# Side-chain replacements in a minibinder against a Glossina DUF4777 protein

A lone tryptophan lies in the helical binding site of the target, a DUF4777 domain-containing protein from Glossina. A 94-residue minibinder surrounds it, pairs a strand with the target's N-terminus, and lays its first helix on a separate aromatic patch.

Target sequence: MPVKVSKQIKDVVMRSLKELREPASYAVIVNHIADKTGIHPEVITMWTPRALNTFIQHGFVEKIEDKYQLAQSGRDAQASSDRS

Starting binder: MKKSFEEKFEEYLNSSEDYFIIEVEGPGKELFQVLLTDIQDAIFDSWEDGDEEGREEFTDLFLEMMSEVEKNGADEAYLRKILRKFLEIKKKHQ

Here is the predicted structure of the unmutated complex.
């Protein structure tokens, strides 16, 4: 049965990766989202792996072993913003 | 020379539809798919609206449903009870 990966979860996952600023396992990502939103981790874990995979396919995120981080262009954008 | 990371991401969000396949056993699997989607949407909508009480009630329903489906599969009669509870919570938070 197909289940849609919503724009809302995609936004929340991307925001989490930007805030974490270091490679993180998806468990760390899920817990970070739960802490920031108050949404239960079981709700978040349903869709987070799918959002991460789709981000990798579109070049926004890279996976190194079992950890995820922004692609280089996203990390460069953060570095630029931090220095202003 | 290029669109920024943020511009590319916004274009992706606005133009892409992404799905994944859930495998679940039972005669109520289609009802389960609908409830899973609708309860999730209600949780995130409540969060966006700052409706903490609604967010918690929809979350409790989600957890109840997932626990039962994990144990016993997608039972249609059970899931109709979940649907009724969902609609009651929605009316309360209109």
């Amino acid at each position: 049965m197909p289940v849609k990966v919503s724009k809302q979860i995609k936004d929340v996952v991307m925001r989490s990766l930007k805030e974490l600023r270091e490679p993180a396992s998806y468990a760390v990502i899920v817990n970070h989202i739960a802490d920031k939103t108050g949404i239960h981790p079981e709700v978040i874990t349903m869709w987070t792996p799918r959002a991460l995979n789709t981000f990798i396919q579109h070049g926004f995120v890279e996976k190194i072993e079992d950890k995820y981080q922004l692609a280089q262009s996203g990390r460069d954008a953060q570095a630029s913003s931090d220095r202003s | 020379m290029k669109k920024s990371f943020e511009e590319k991401f916004e274009e992706y969000l606005n133009s892409s539809e992404d799905y994944f396949i859930i495998e679940v056993e039972g005669p109520g699997k289609e009802l389960f798919q609908v409830l899973l989607t609708d309860i999730q949407d209600a949780i995130f909508d409540s969060w966006e609206d700052g409706d903490e009480e609604g967010r918690e009630e929809f979350t409790d329903l989600f957890l109840e449903m997932m626990s039962e489906v994990e144990k016993n599969g997608a039972d249609e009669a059970y899931l109709r009870k979940i649907l009724r509870k969902f609609l009651e919570i929605k009316k309360k938070h209109q």

All structures and outcomes here come from prediction and scoring, with nothing measured in an assay. Each step makes replacements in the binder and is compared with the working design, the best so far.

## The helical edges and the loop before the strand

With E70R, the binder is predicted to bind more tightly. Its Glu70, in helix 3, has no steady partner, whereas arginine just reaches target Glu42 and Met46. A positive charge near that glutamate is a plausible reason, and Arg70 is carried forward.

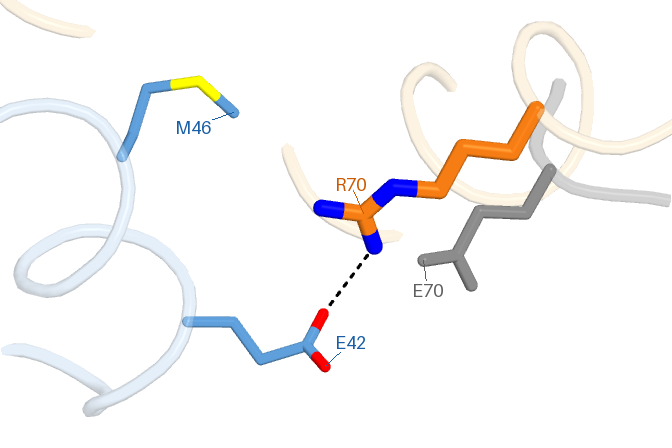
E70R beside target Glu42 and Met46, with the old side chain gray, the new one orange and target residues blue. In every panel, a dashed line is a polar contact in that particular model; only those that persist from model to model count as bonds in the text.

D18G+D45E is strongly disfavored by the calculation. The binder's loop residue Asp18 forms a salt bridge with target Lys10 and a hydrogen bond to target Thr54; glycine keeps only the backbone bond to target Val5. In helix 2, Glu45 loses the aspartate's hydrogen bond to target Gln8. Either loss could contribute.

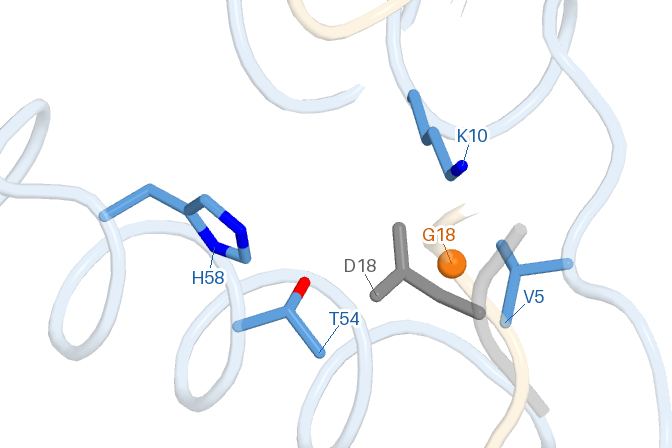
D18G with target Val5, Lys10, Thr54 and His58.

Q40P+W47Y leaves predicted binding about the same. In binder helix 2, proline rests against target Trp47 without glutamine's hydrogen bond. The binder's own Trp47, now tyrosine, still meets target Thr37 and Ile39 but loses Val12. Another aromatic ring seems tolerable, though neither replacement is kept.

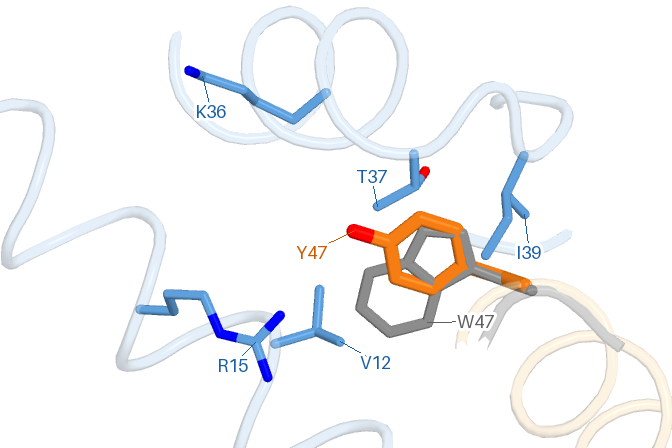
W47Y among target Val12, Arg15, Lys36, Thr37 and Ile39.

## The aromatic faces of helices 1 and 2

F9D+Y12F is predicted to weaken binding greatly. Binder Phe9 nestles against target Met14, Phe55 and Phe60, a nonpolar patch that aspartate hardly reaches and whose chemistry probably resists a charge. Binder Phe12 retains its aromatic neighbors but lacks the hydroxyl and the hydrogen bond to target Thr54.

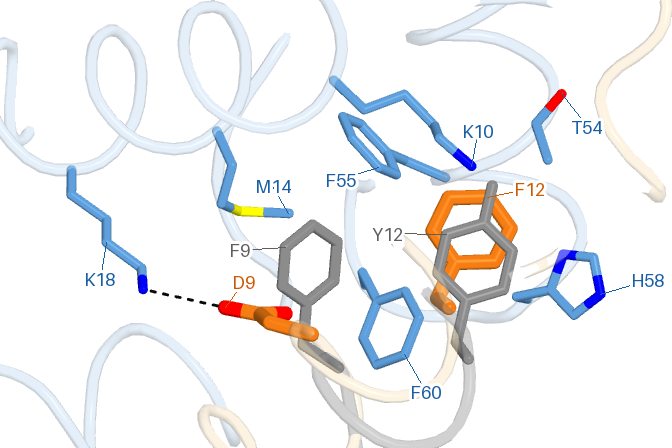
F9D+Y12F with target Lys10, Met14, Thr54, Phe55, His58 and Phe60.

I43V+F44H is far inferior by the score. In helix 2, valine loses target Val43, while histidine keeps target Gln8 and Val12 but gives up Ile9, Ile39 and Trp47. Thinning the hydrophobic face at adjacent positions is the likely cost.

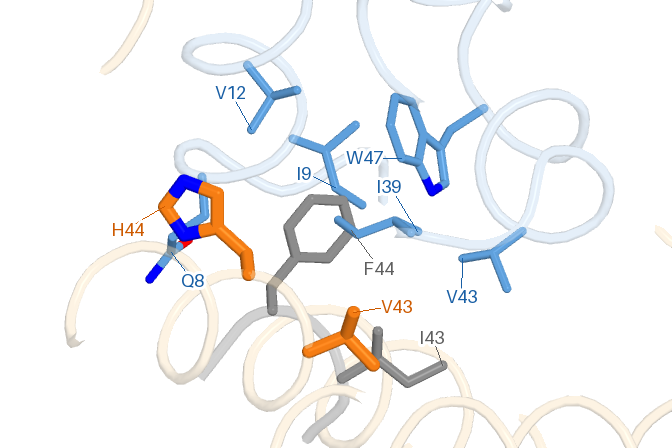
I43V+F44H facing target Gln8, Ile9, Val12, Ile39, Val43 and Trp47.

## Around the target's N-terminus

V24M+Q33N makes no appreciable difference to the score. The binder's loop position 24 loses target Met1, and Asn33 in helix 2 still touches Met1 but drops glutamine's hydrogen bond to the backbone of target Pro2. These contacts appear dispensable, and the working design stands.

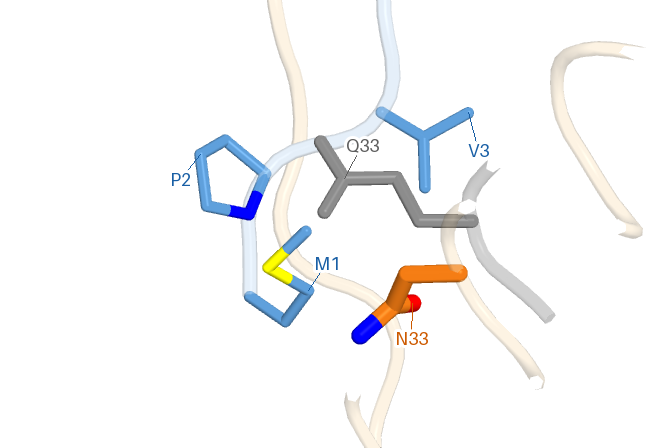
Q33N near target Met1, Pro2 and Val3.

The calculation is indifferent to K29E, which is not retained. Binder Lys29, in helix 2, lies against target Met1, while glutamate finds no lasting partner. Some strand contacts also disappear, perhaps offset by new hydrogen bonds from binder Gln40 to target Lys4 and Ser6.

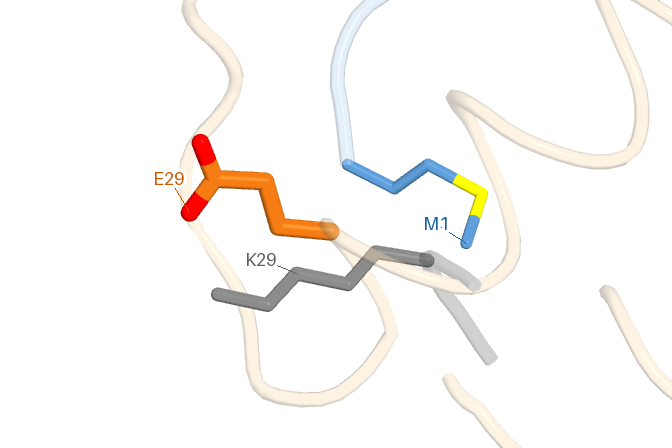
K29E beside target Met1.

With I21V+K29E, the design is about as likely to bind, by the model. The shorter strand residue only grazes target Met1 and Pro2, against which isoleucine sits firmly, and binder Glu29 this time stays on Met1. The target's tip seems forgiving, but the pair is not adopted.

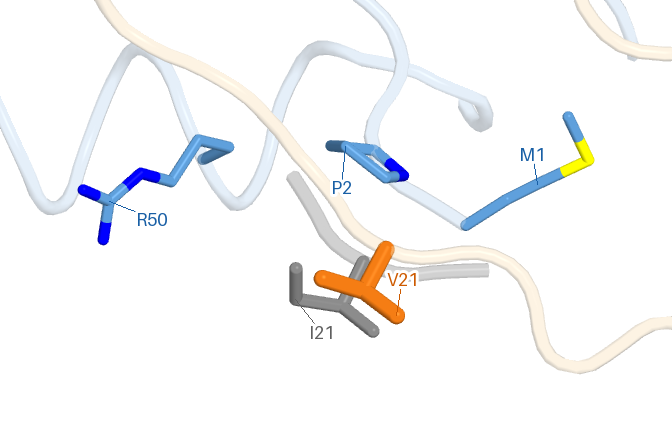
I21V with target Met1, Pro2 and Arg50.

## The target's first helix and neighboring surfaces

K8D is predicted to weaken binding. Both residues touch target Phe60 from binder helix 1, so the contacts do not explain the result. Aspartate's lower helix propensity is one possibility.

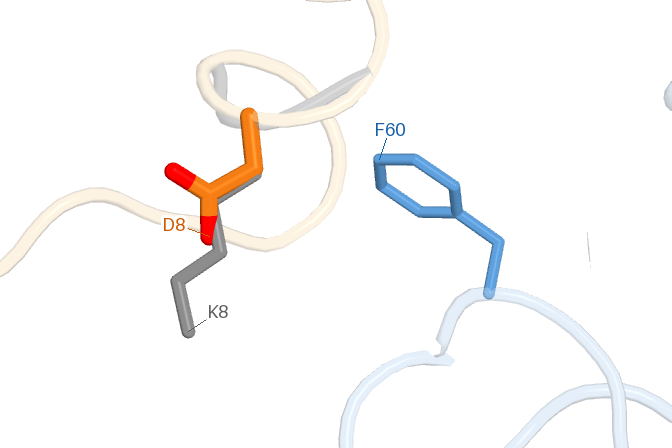
K8D beside target Phe60.

F44V+E48Y is strongly favored by the calculation. In helix 2, valine keeps only target Gln8 from phenylalanine's broad footprint, while Tyr48 exchanges glutamate's hydrogen bond to Gln8 for packing against target Gln8 and Val12. Binder Asp41 gains a hydrogen bond to target Ser6, and binder Trp47 reaches target Arg15. Moving the aromatic bulk one turn along may seat the helix better. Both replacements enter the working design, with neither credited alone.

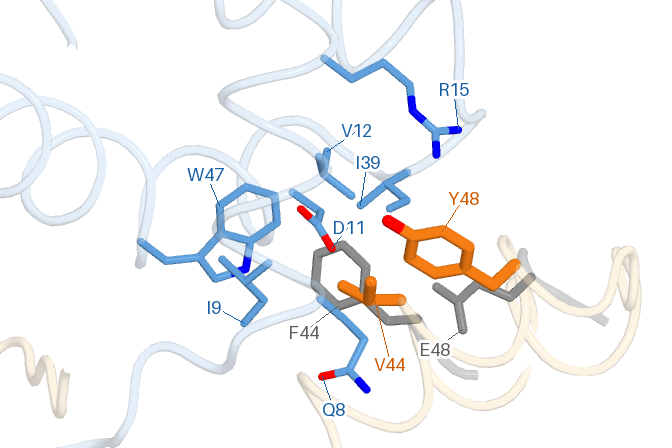
F44V+E48Y with target Gln8, Ile9, Val12, Arg15, Ile39 and Trp47.

The Y19E variant is predicted to bind much more weakly. Binder Tyr19 lies along target Pro2, Val3 and Lys4, and its backbone bonds to target Arg50. Glutamate retains only Pro2, and neighboring binder Asp18 loses its links to target Arg50 and Thr54. The ring probably steadies this stretch of strand and loop.

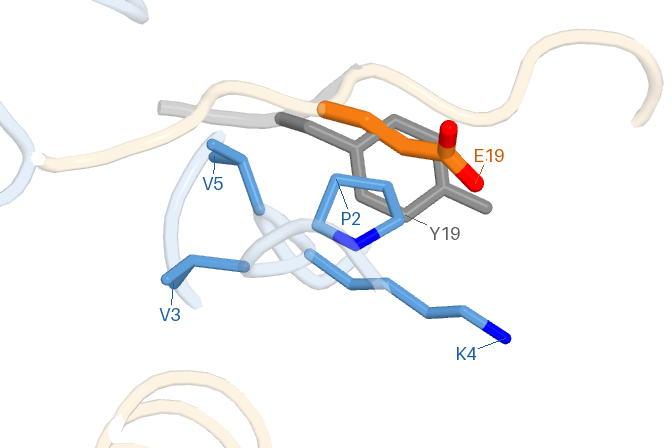
Y19E along target Pro2, Val3, Lys4 and Val5.

Q40N+Y48K is inferior by the score. Binder Asn40 gains a hydrogen bond to target Trp47, which glutamine only brushes, but Lys48 abandons the tyrosine's contacts with target Gln8 and Val12. The lost packing may outweigh the new bond.

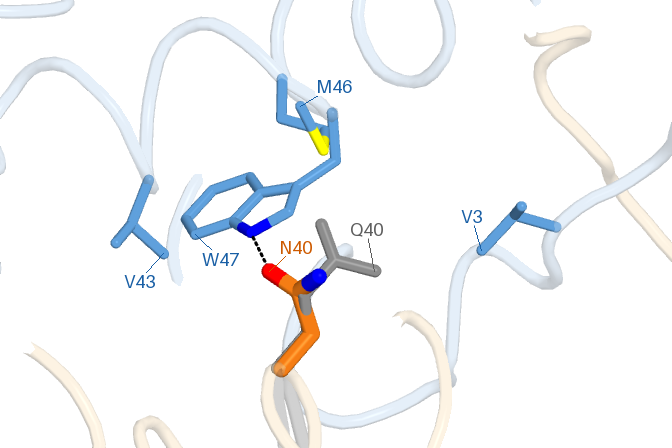
Q40N near target Val3, Val43, Met46 and Trp47.

W47G makes the design far less likely to bind, by the model. The binder's tryptophan spans target Val12, Arg15 and Thr37, whereas glycine scarcely reaches Thr37. The replacement uncovers that surface and may also loosen helix 2.

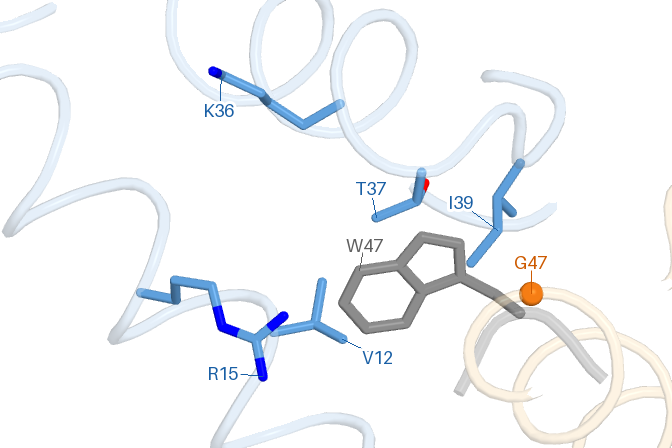
W47G among target Val12, Arg15, Lys36, Thr37 and Ile39.

E6K+V44L is predicted to weaken binding sharply. Binder Glu6, in helix 1, lightly touches target Lys18 and Ala77; lysine loses both and might be repelled by Lys18. Binder Leu44 meets target Ile9 in place of Gln8, and the binder's polar links to target Arg50 vanish. The two effects cannot be separated.

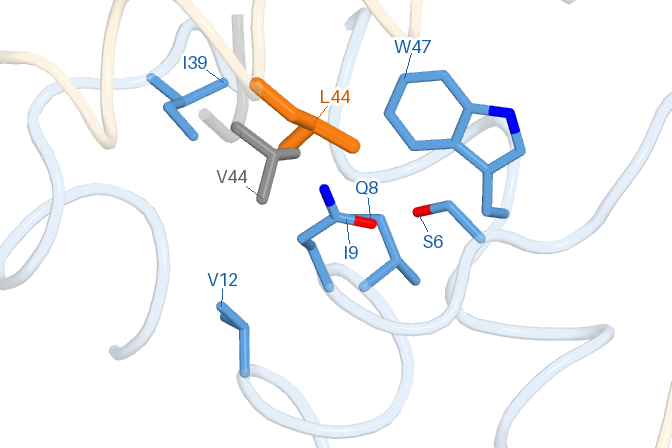
V44L with target Ser6, Gln8, Ile9, Val12, Ile39 and Trp47.

## The loop and the length of helix 2

S16T+Q33A is superior by the score. Binder Ser16 only skims target Lys10 and His58, whereas threonine bonds to Lys10 through its backbone, and binder Tyr12 gains a bond to the same lysine. Ala33 stays against target Met1 without glutamine's bond to Pro2. A better-placed loop or alanine's preference for helices could be responsible, and both replacements are kept.

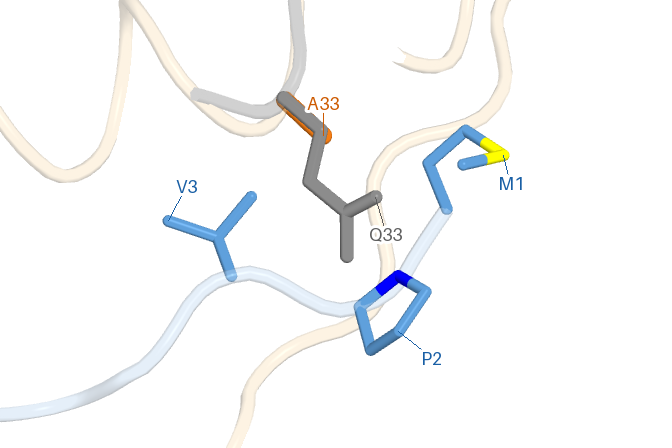
Q33A beside target Met1, Pro2 and Val3.

V44I is heavily disfavored by the calculation. Isoleucine adds target Ile9 and Val12 to valine's contact with Gln8, but binder Trp47 loses Val12, and binder Tyr48 loses both Gln8 and Val12. One extra carbon apparently displaces two useful rings, so a residue can gain contacts while the interface suffers.

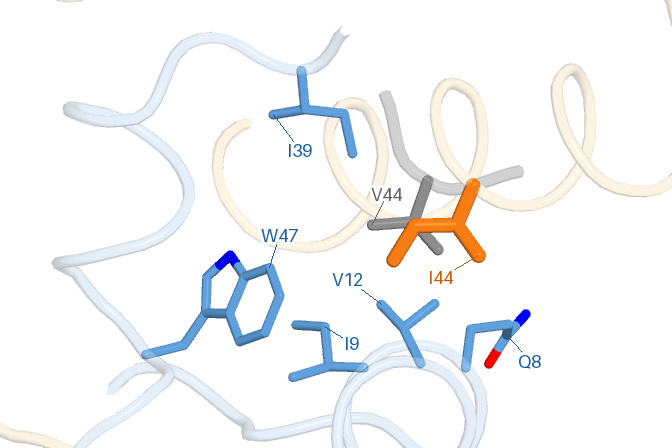
V44I facing target Gln8, Ile9, Val12, Ile39 and Trp47.

With D41R, the binder is predicted to bind far more weakly. Its Asp41 accepts a hydrogen bond from target Ser6, while arginine makes only glancing contact with Ser6 and Gln8; binder Asp45 also loses its bond to Gln8. A short acid probably suits this spot at the positive, N-terminal end of the target's helix.

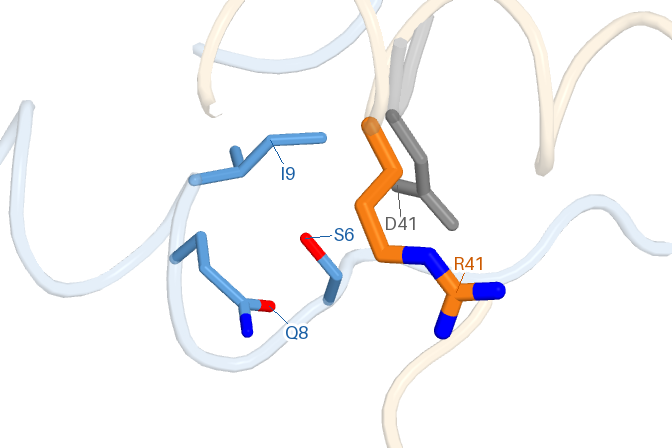
D41R near target Ser6, Gln8 and Ile9.

## Helix 1 and the target's tryptophan

Y12H+Q40E is much inferior by the score. Binder His12 still bonds to target Lys10 but loses tyrosine's contacts with target Thr54 and Phe55. Binder Glu40 remains against target Trp47 and forms a salt bridge with target Arg50, which parts from binder Asp18 and Tyr19. The new bridge may simply compete with the older links.

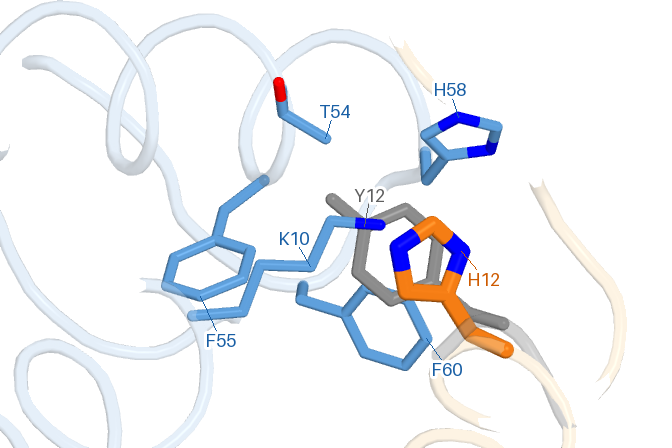
Y12H with target Lys10, Thr54, Phe55, His58 and Phe60.

F5W+Q40T leaves the design less likely to bind, by the model. Binder Trp5 keeps phenylalanine's partners and adds target Lys18 and Leu70, while Thr40 adds target Ile9 and a hydrogen bond to target Trp47. However, binder Lys8, Thr16 and Asp18 lose their links to target Phe60, Lys10 and Arg50, respectively, which may outweigh those gains.

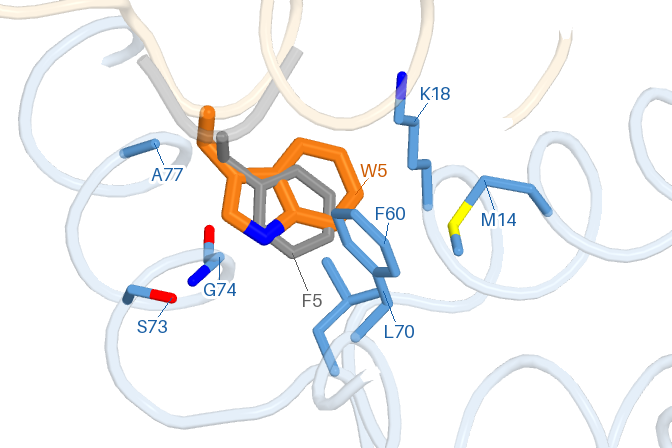
F5W among target Met14, Lys18, Phe60, Leu70, Ser73 and Gly74.

## The interface as a whole

The best design carries S16T+Q33A+F44V+E48Y+E70R and is predicted to bind far more tightly than the starting binder. Its interface is modelled with confidence and includes a salt bridge from binder Arg70 to target Glu42.

Final binder: MKKSFEEKFEEYLNSTEDYFIIEVEGPGKELFAVLLTDIQDAIVDSWYDGDEEGREEFTDLFLEMMSEVRKNGADEAYLRKILRKFLEIKKKHQ

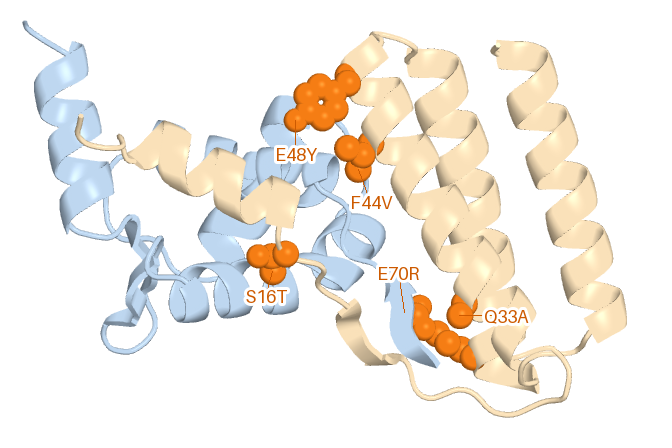
The final complex, with the target pale blue, the binder pale orange and side chains that differ from the start as orange spheres.

The predictions favor aromatic side chains on three parts of the binder. Phe5, Phe9 and Tyr12 cover the patch around target Met14, Phe55 and Phe60; Tyr19 and Phe20 follow the target's N-terminal strand; and Trp47 and Tyr48 close around target Val12. Beside that last pair, a small valine at position 44 is preferred, apparently because it leaves the rings room.

Among polar residues, the favored binder has Asp18 between target Lys10 and Arg50, Asp41 at target Ser6, and Arg70 near target Glu42. Thr16 and Ala33 are supported only as a pair, and the side chains around target Met1 allow some freedom.

The predictions argue against acids at binder positions 8 and 19, arginine at 41, isoleucine at 44 beside Tyr48, and glycine at 47. Paired replacements also suggest caution in removing Phe9, Tyr12, Asp18 or Tyr48, and in adding a contact at the expense of those already in place.